# LRAT domain-containing protein: nanobody replacements

Target, LRAT domain-containing protein from *Myotis lucifugus* (possibly one domain of it): LTFLAVFLQFRGEPNPGDLIEISRIGPSHWALYVGDGYVIHLAPPDEFPGAGSSSMSSVLSPRGKVKRELLSDVVGGCSYRINNHLDLEYSPLPVNKIIRSAEEMVGKEMEYGILNRKREHFVNDLRYGKANSRK

Starting nanobody, the first parent, with residues numbered sequentially along the chain: QVQLQESGGGLVQAGGSLRLSCAASGSSISFYGMGWYRQAPGKQRELVAHSRINRPDRYADSVKGRFTISRDNAKNTVYLQMNSLKPEDTAVYYCNAVARLDPNTYRFYWGQGTQVTVSS

The predicted pose of the binder on its target:
């Protein structure tokens, strides 16, 4: 009985470089853990297409921003998983390279897809490299 | 499922001290990662301190040396001792618990917050 309680005890934070899968209605949201309670992720646009925008192209191809945010704020009331399942297929890059690459992406904008896997691809490319994830 | 209630906030002069309490119910704090966060008006919430099971406590750089997180498992309560308070410490302070639901699945639980105001 105490064994099960110890097994479920919180053991600490995720490790830097871990992929975090956040449960949402619909496709999961993905983030990369960078330590000290923070993640880097492709966040939804600050402004949805058409709200104050004068460009029709922003409605058709909304742009997200790569942000460094608290894991607890990104997760909110949802649950999350530490999910490095592709380790079974690919070797992760060295952790310091993963973190450096992620930090260099903060502030950049890229296409944001509500119904596609761009958020998942973003974090996979950071952990495994684009060459390793092209399969 | 754990429920968290903060108390001990209030108005204090700069240089003063205050101790926040986070009383937990529904489960023992010994099973959770426990922490304090704060949010000043118009700013994003930020980590203040983490009490981690089997690991050293961690603090934001802005509070190191001034704030101390601690636990009292018998009272099922987590504390934040805040010394040498500055006006920039003014914020709503939130208690937080990180629960492990299964080997790979986690969830956060939050208290309602307690206001700390540091006057100059």
């Amino acid at each position: 009985l105490t064994f099960l309680a110890v097994f479920l005890q919180f053991r600490g934070e995720p490790n830097p470089g871990d992929l975090i899968e956040i449960s949402r209605i619909g496709p999961s949201h993905w983030a990369l853990y960078v330590g000290d309670g923070y993640v880097i992720h492709l966040a939804p646009p600050d402004e949805f297409p058409g709200a104050g925008s004068s460009s029709m192209s922003s409605v058709l191809s909304p742009r997200g921003k790569v942000k460094r945010e608290l894991l607890s704020d990104v997760v909110g009331g949802c649950s999350y998983r530490i999910n490095n399942h592709l380790d079974l297929e690919y070797s992760p890059l060295p952790v310091n390279k993963i973190i450096r690459s992620a930090e260099e992406m903060v502030g950049k904008e890229m296409e944001y897809g509500i119904l596609n896997r761009k958020r998942e691809h973003f974090v996979n490319d950071l952990r495994y490299g684009k060459a390793n994830s092209r399969k | 499922q754990v429920q968290l209630q903060e108390s001990g906030g209030g108005l204090v002069q700069a240089g003063g001290s205050l101790r926040l309490s986070c009383a937990a119910s529904g489960s023992s704090i010994s099973f959770y990662g426990m922490g304090w966060y704060r949010q000043a008006p118009g700013k994003q919430r930020e980590l203040v301190a983490h009490s981690r099971i089997n690991r050293p406590d961690r603090y934001a750089d802005s509070v190191k040396g001034r704030f101390t997180i601690s636990r009292d498992n018998a009272k099922n309560t987590v504390y934040l001792q805040m010394n040498s308070l500055k006006p920039e410490d003014t914020a709503v302070y939130y208690c937080n618990a990180v629960a492990r639901l299964d080997p790979n699945t986690y969830r956060f639980y939050w208290g309602q917050g307690t206001q700390v105001t540091v006057s100059s």

The structures and binding effects reported here were computed, not measured; they are plausible, but they remain predictions.

## V to L at position 98, with R to A at position 100

This candidate carried two CDR3 replacements, and their combined predicted effect was positive. R100 had hydrogen-bonded to the backbone of target F7 and touched L8 and Q9, but it also sat near the target's R11. A100 kept only the L8 contact, while residue 98 moved from target F10 to Y80. Relief from the like charges at R11 may have helped, though the two replacements were not separated. Both were carried into the new parent.

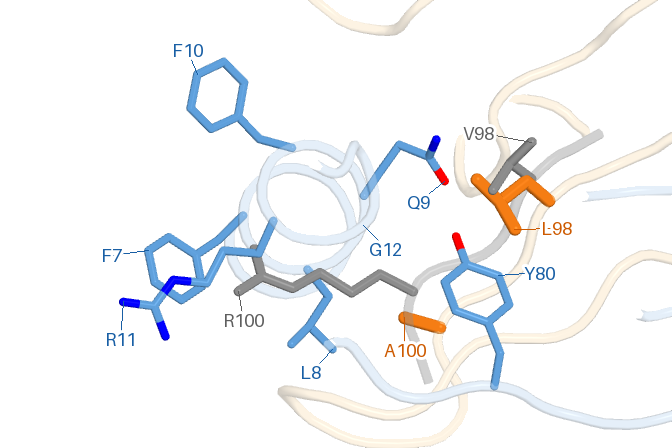
Close-up of V98L and R100A, with the old side chains in gray, the new ones in orange and target residues F7, L8, Q9, F10, R11, G12 and Y80 in blue. Dashes in these pictures mark polar contacts in a single prediction; the discussion ignores those that don't recur across predictions.

## R to Y at position 52

The predicted effect of this CDR2 replacement was neutral, so the parent kept R52. The arginine had formed a salt bridge with the target's E13; the tyrosine lay against the same residue without a charge pair. Contact from the larger aromatic side chain probably made up for the lost charge attraction.

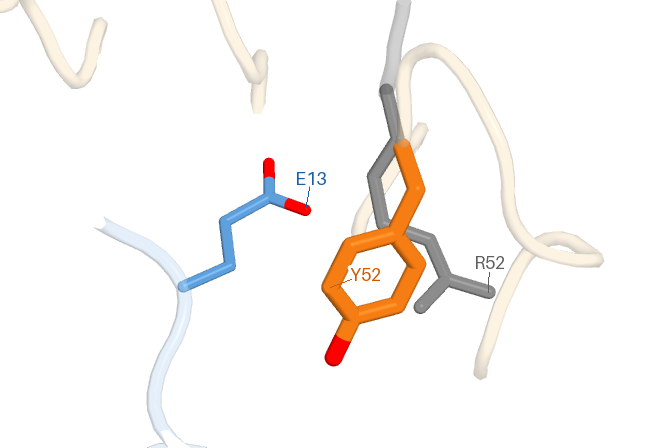
Close-up of R52Y beside target residue E13.

## T to E at position 105

In CDR3, this replacement had a positive predicted effect, and E105 joined the parent. T105 had hydrogen-bonded to R81 on the target. E105 formed a salt bridge with R81 instead, and also hydrogen-bonded to S79. The likely reason is charge: a negative side chain suits a spot beside an arginine better than a neutral one does.

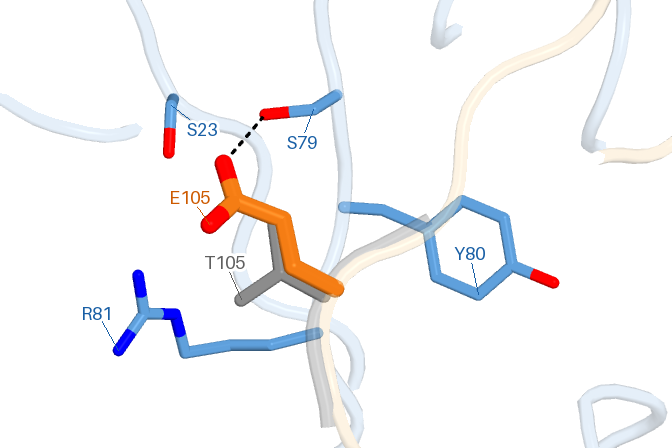
Close-up of T105E with target residues S23, S79, Y80 and R81.

## L to H at position 98, with Y to N at position 106

Together, these CDR3 replacements had a large negative predicted effect, and the parent stayed as it was. L98 had rested against the target's Y80, to which H98 hydrogen-bonded instead. Y106 had touched G12 and Y80 and hydrogen-bonded to the backbone of L8; N106 kept only its links to Y80. The salt bridge between E105 and R81 also disappeared. Trading two large side chains for smaller or more polar ones probably cost nonpolar contact, but the share of each is unknown.

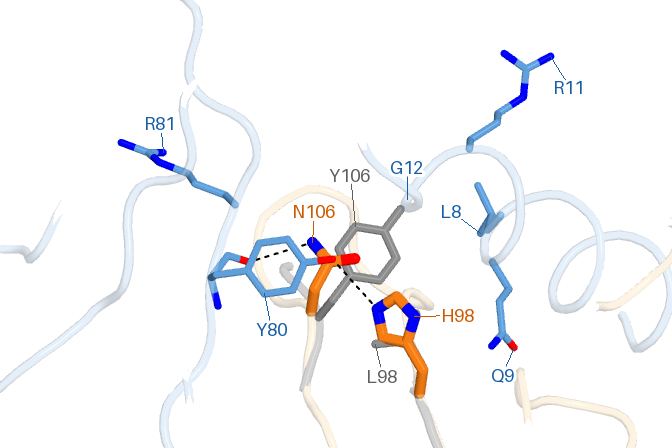
Close-up of L98H and Y106N with target residues L8, Q9, R11, G12, Y80 and R81.

## N to R at position 104, with F to Q at position 108

The predicted effect of this CDR3 pair was negative, and large; neither replacement was kept. In the parent, N104 touched the target's R81 and hydrogen-bonded to the backbone of I82, while F108 lay against L71, S72, V75 and Y80. The model could not place the new side chains reliably, so their contacts cannot be read. Two plausible problems are a positive charge brought near R81 and a polar side chain in place of an aromatic one, but the pair was not separated.

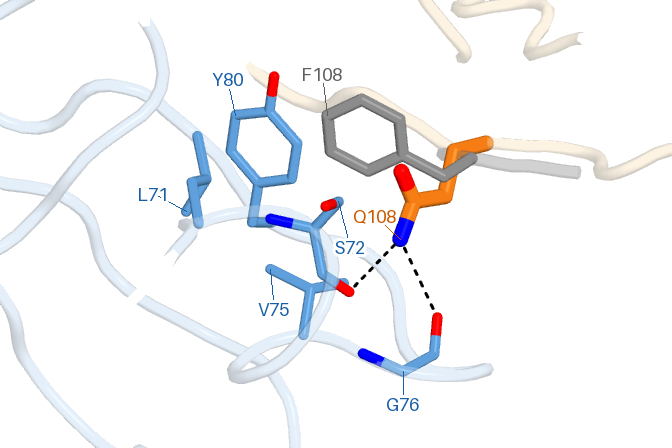
Close-up of F108Q with target residues L71, S72, V75, G76 and Y80.

## L to W at position 98

Tested alone, this CDR3 replacement had a negative predicted effect, so L98 remained. The tryptophan gave up the leucine's contact with Y80 and lay against G12, E13 and P14 on the target instead. The backbone hydrogen bond from the binder's F31 to Q9 was lost as well. W98 touched more residues than L98 had, so contact number alone was a poor guide; its bulk was probably too great for the place leucine had filled.

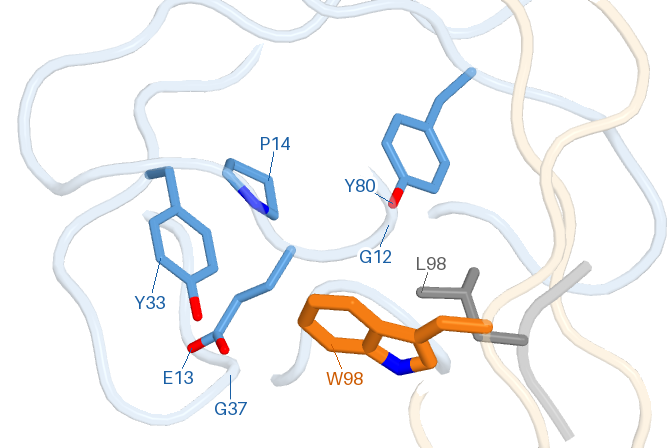
Close-up of L98W with target residues G12, E13, P14, Y33, G37 and Y80.

## A to Y at position 99, with F to Y at position 108

This pair of CDR3 replacements had a negative predicted effect, and the parent was unchanged. A99 had made only slight contact with the target's Q9, and Y99 found no lasting partner. Y108 touched the same four residues as F108: L71, S72, V75 and Y80. The listed contacts do not explain the loss, and this candidate alone cannot say which replacement caused it.

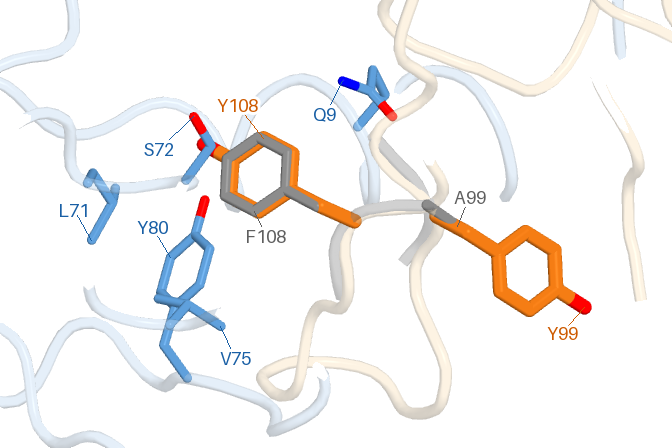
Close-up of A99Y and F108Y with target residues Q9, L71, S72, V75 and Y80.

## L to V at position 98, with F to L at position 108

Here the predicted effect was strongly negative, and both parental residues stayed. L98 had met the target's Y80, and F108 had covered L71, S72, V75 and Y80. Neither new side chain was placed with confidence. Both replacements shortened or slimmed a nonpolar side chain, so lost contact area is a reasonable inference, with the blame undivided.

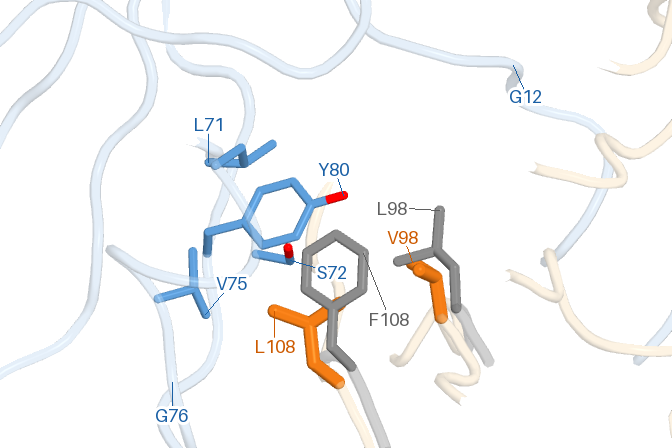
Close-up of L98V and F108L with target residues G12, L71, S72, V75, G76 and Y80.

## R to Y at position 52, with N to G at position 54

These two CDR2 replacements together had a positive predicted effect, and both entered the parent. Y52 again exchanged the salt bridge with the target's E13 for direct contact. Residue 54 had no steady target contact before or after. Elsewhere, the binder's F31 reached L1, and L47 reached D36 and the backbone of Y38. Since Y52 alone had been neutral, G54 appears to have mattered, perhaps through the added flexibility glycine gives a loop. It was never tested alone.

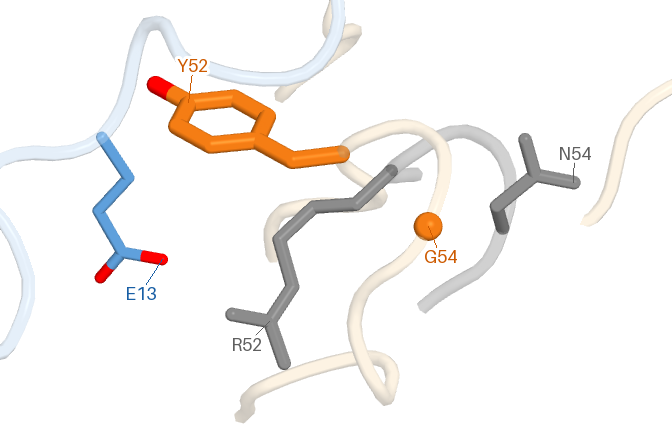
Close-up of R52Y and N54G with target residue E13.

## A to D at position 100, with F to L at position 108

The predicted effect of this CDR3 pair was negative by a wide margin, and the parent was retained. A100 had touched the target's L8, and F108 had covered L71, S72, V75 and Y80. Neither D100 nor L108 received a dependable position. The smaller, non-aromatic L108 probably filled its site less well, but D100 may have contributed too.

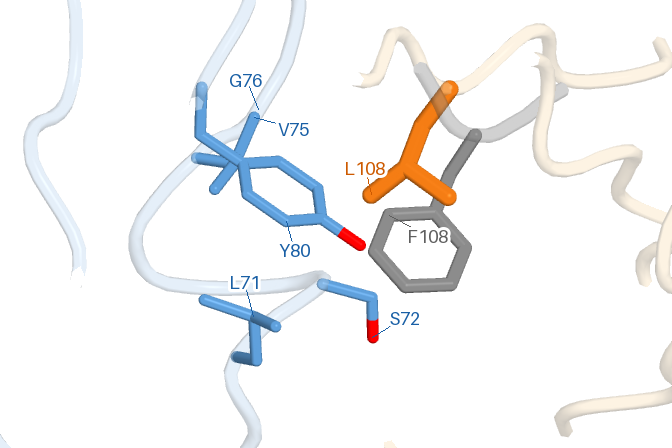
Close-up of F108L with target residues L71, S72, V75, G76 and Y80.

## R to F at position 55

For this single CDR2 replacement, the predicted effect was negative and large, so R55 stayed. The arginine had touched the target's E13, formed a salt bridge with it and hydrogen-bonded to its backbone. F55 held no steady contact with the target. The simplest inference is that phenylalanine could not replace the arginine's charge and hydrogen bonding.

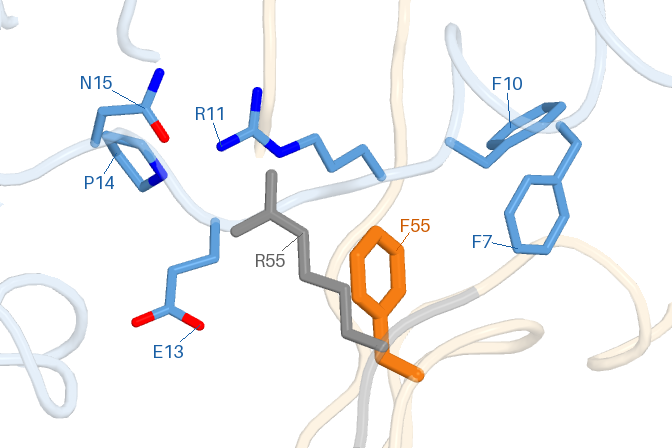
Close-up of R55F with target residues F7, F10, R11, E13, P14 and N15.

## F to I at position 31, with R to E at position 58

This candidate joined a CDR1 replacement to one in CDR2, and the predicted effect was heavily negative; neither was kept. I31 still touched the target's L1, as F31 had. R58, however, had formed a salt bridge with D36, and E58 placed a second negative charge there. The binder's L47 also lost its contacts with D36 and Y38. Charge repulsion is the likelier cause, though the two were not tested apart.

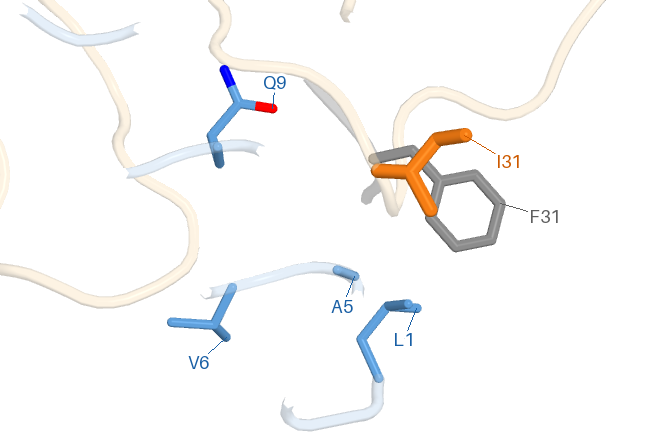
Close-up of F31I with target residues L1, A5, V6 and Q9.

## N to L at position 104, with Y to K at position 106

Another CDR3 pair, this one had a large negative predicted effect and left the parent intact. N104 had touched the target's R81 and hydrogen-bonded to the backbone of I82. Y106 had lain against R11, G12 and Y80. The new side chains could not be positioned reliably. K106 would have brought a positive charge toward R11, and L104 could not have kept the asparagine's side-chain hydrogen bond; either may have hurt.

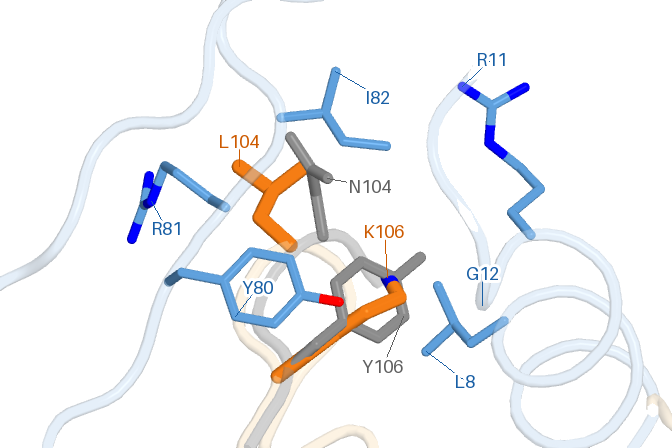
Close-up of N104L and Y106K with target residues L8, R11, G12, Y80, R81 and I82.

## F to Y at position 108

On its own, this CDR3 replacement had a negative predicted effect, and F108 was retained. Y108 still touched the target's L71, S72, V75 and Y80, but contacts from the binder's L47 to D36 and Y38, and from N104 to R81, were lost. The added hydroxyl probably suited this largely nonpolar site less well than phenylalanine's plain ring.

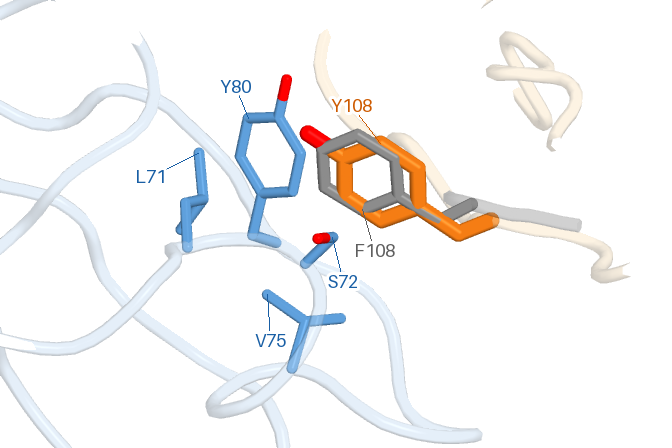
Close-up of F108Y with target residues L71, S72, V75 and Y80.

## D to E at position 102, with P to E at position 103

The predicted effect of these CDR3 replacements was neutral, and the parent kept D102 and P103. Residue 102 had no steady target contact in either version. P103 had only grazed the target's L8, whereas E103 touched it more fully and formed a salt bridge with R11. The contacts do not show why this brought no predicted gain.

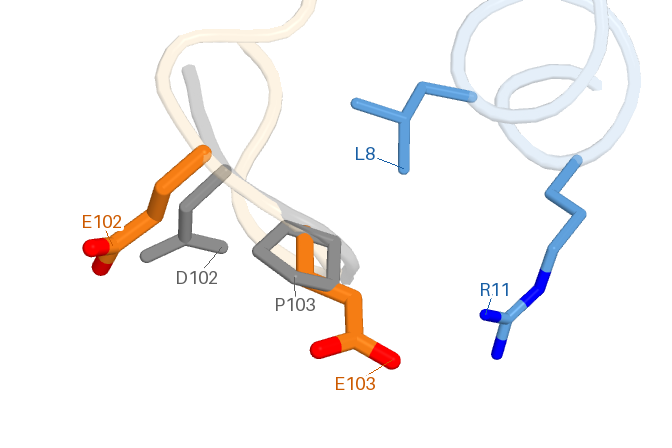
Close-up of D102E and P103E with target residues L8 and R11.

## F to Y at position 31

This CDR1 replacement had no clear predicted effect, and F31 stayed. The phenylalanine had rested against the target's L1; the tyrosine made only a slight contact with Q9. An aromatic ring was kept, but the exact contact made here seemed to matter little.

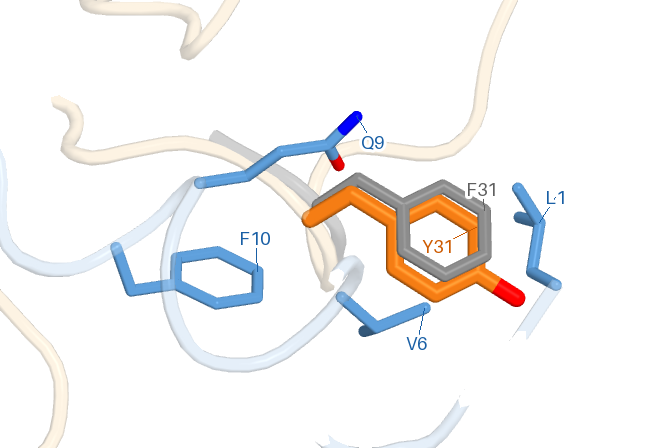
Close-up of F31Y with target residues L1, V6, Q9 and F10.

## Overall best candidate

The best candidate was the parent carrying L98, A100, E105, Y52 and G54. Its predicted effect relative to the starting nanobody was positive and large, with moderate confidence in the modelled interface.

Final nanobody: QVQLQESGGGLVQAGGSLRLSCAASGSSISFYGMGWYRQAPGKQRELVAHSYIGRPDRYADSVKGRFTISRDNAKNTVYLQMNSLKPEDTAVYYCNALAALDPNEYRFYWGQGTQVTVSS

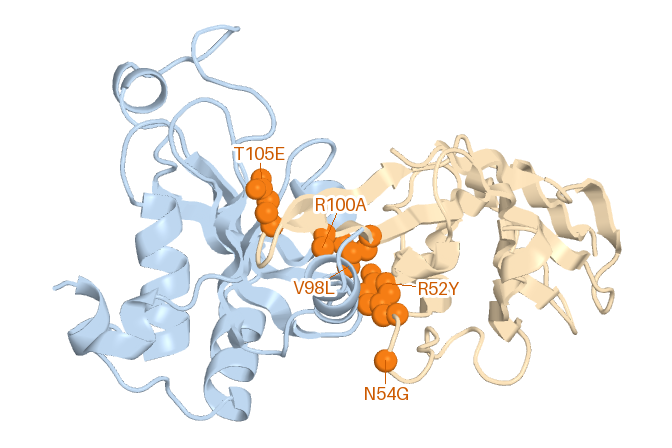
The whole final complex, with the target in pale blue, the binder in pale orange and the side chains that differ from the start as orange spheres.

## What this target wants from a binder

The predictions favor a nonpolar, aromatic anchor at position 108, against the target's L71, S72, V75 and Y80. Phenylalanine is the best choice so far: tyrosine alone was worse, and leucine and glutamine appeared only in pairs that did much worse. At 98, near G12 and Y80, leucine is favored. Tryptophan alone was worse; valine and histidine also fared badly, but only alongside other replacements.

Positive charge is favored where the binder meets the target's acidic residues. R55 at E13 has the clearest support, while R58 at D36 is supported only by a paired test. Position 52 is more tolerant, since tyrosine matched arginine there. Near the target's R81 and S79, glutamate at 105 is favored.

Keeping Y106 and N104 is prudent, although neither was tested alone. Near R11, extra positive charge looks best avoided, as the gain with A100 and the loss with K106 both suggest, each in a pair. G54 is worth keeping with Y52, even though it touches nothing on the target. Position 31 accepts phenylalanine or tyrosine, and added contacts at 103 brought no predicted benefit.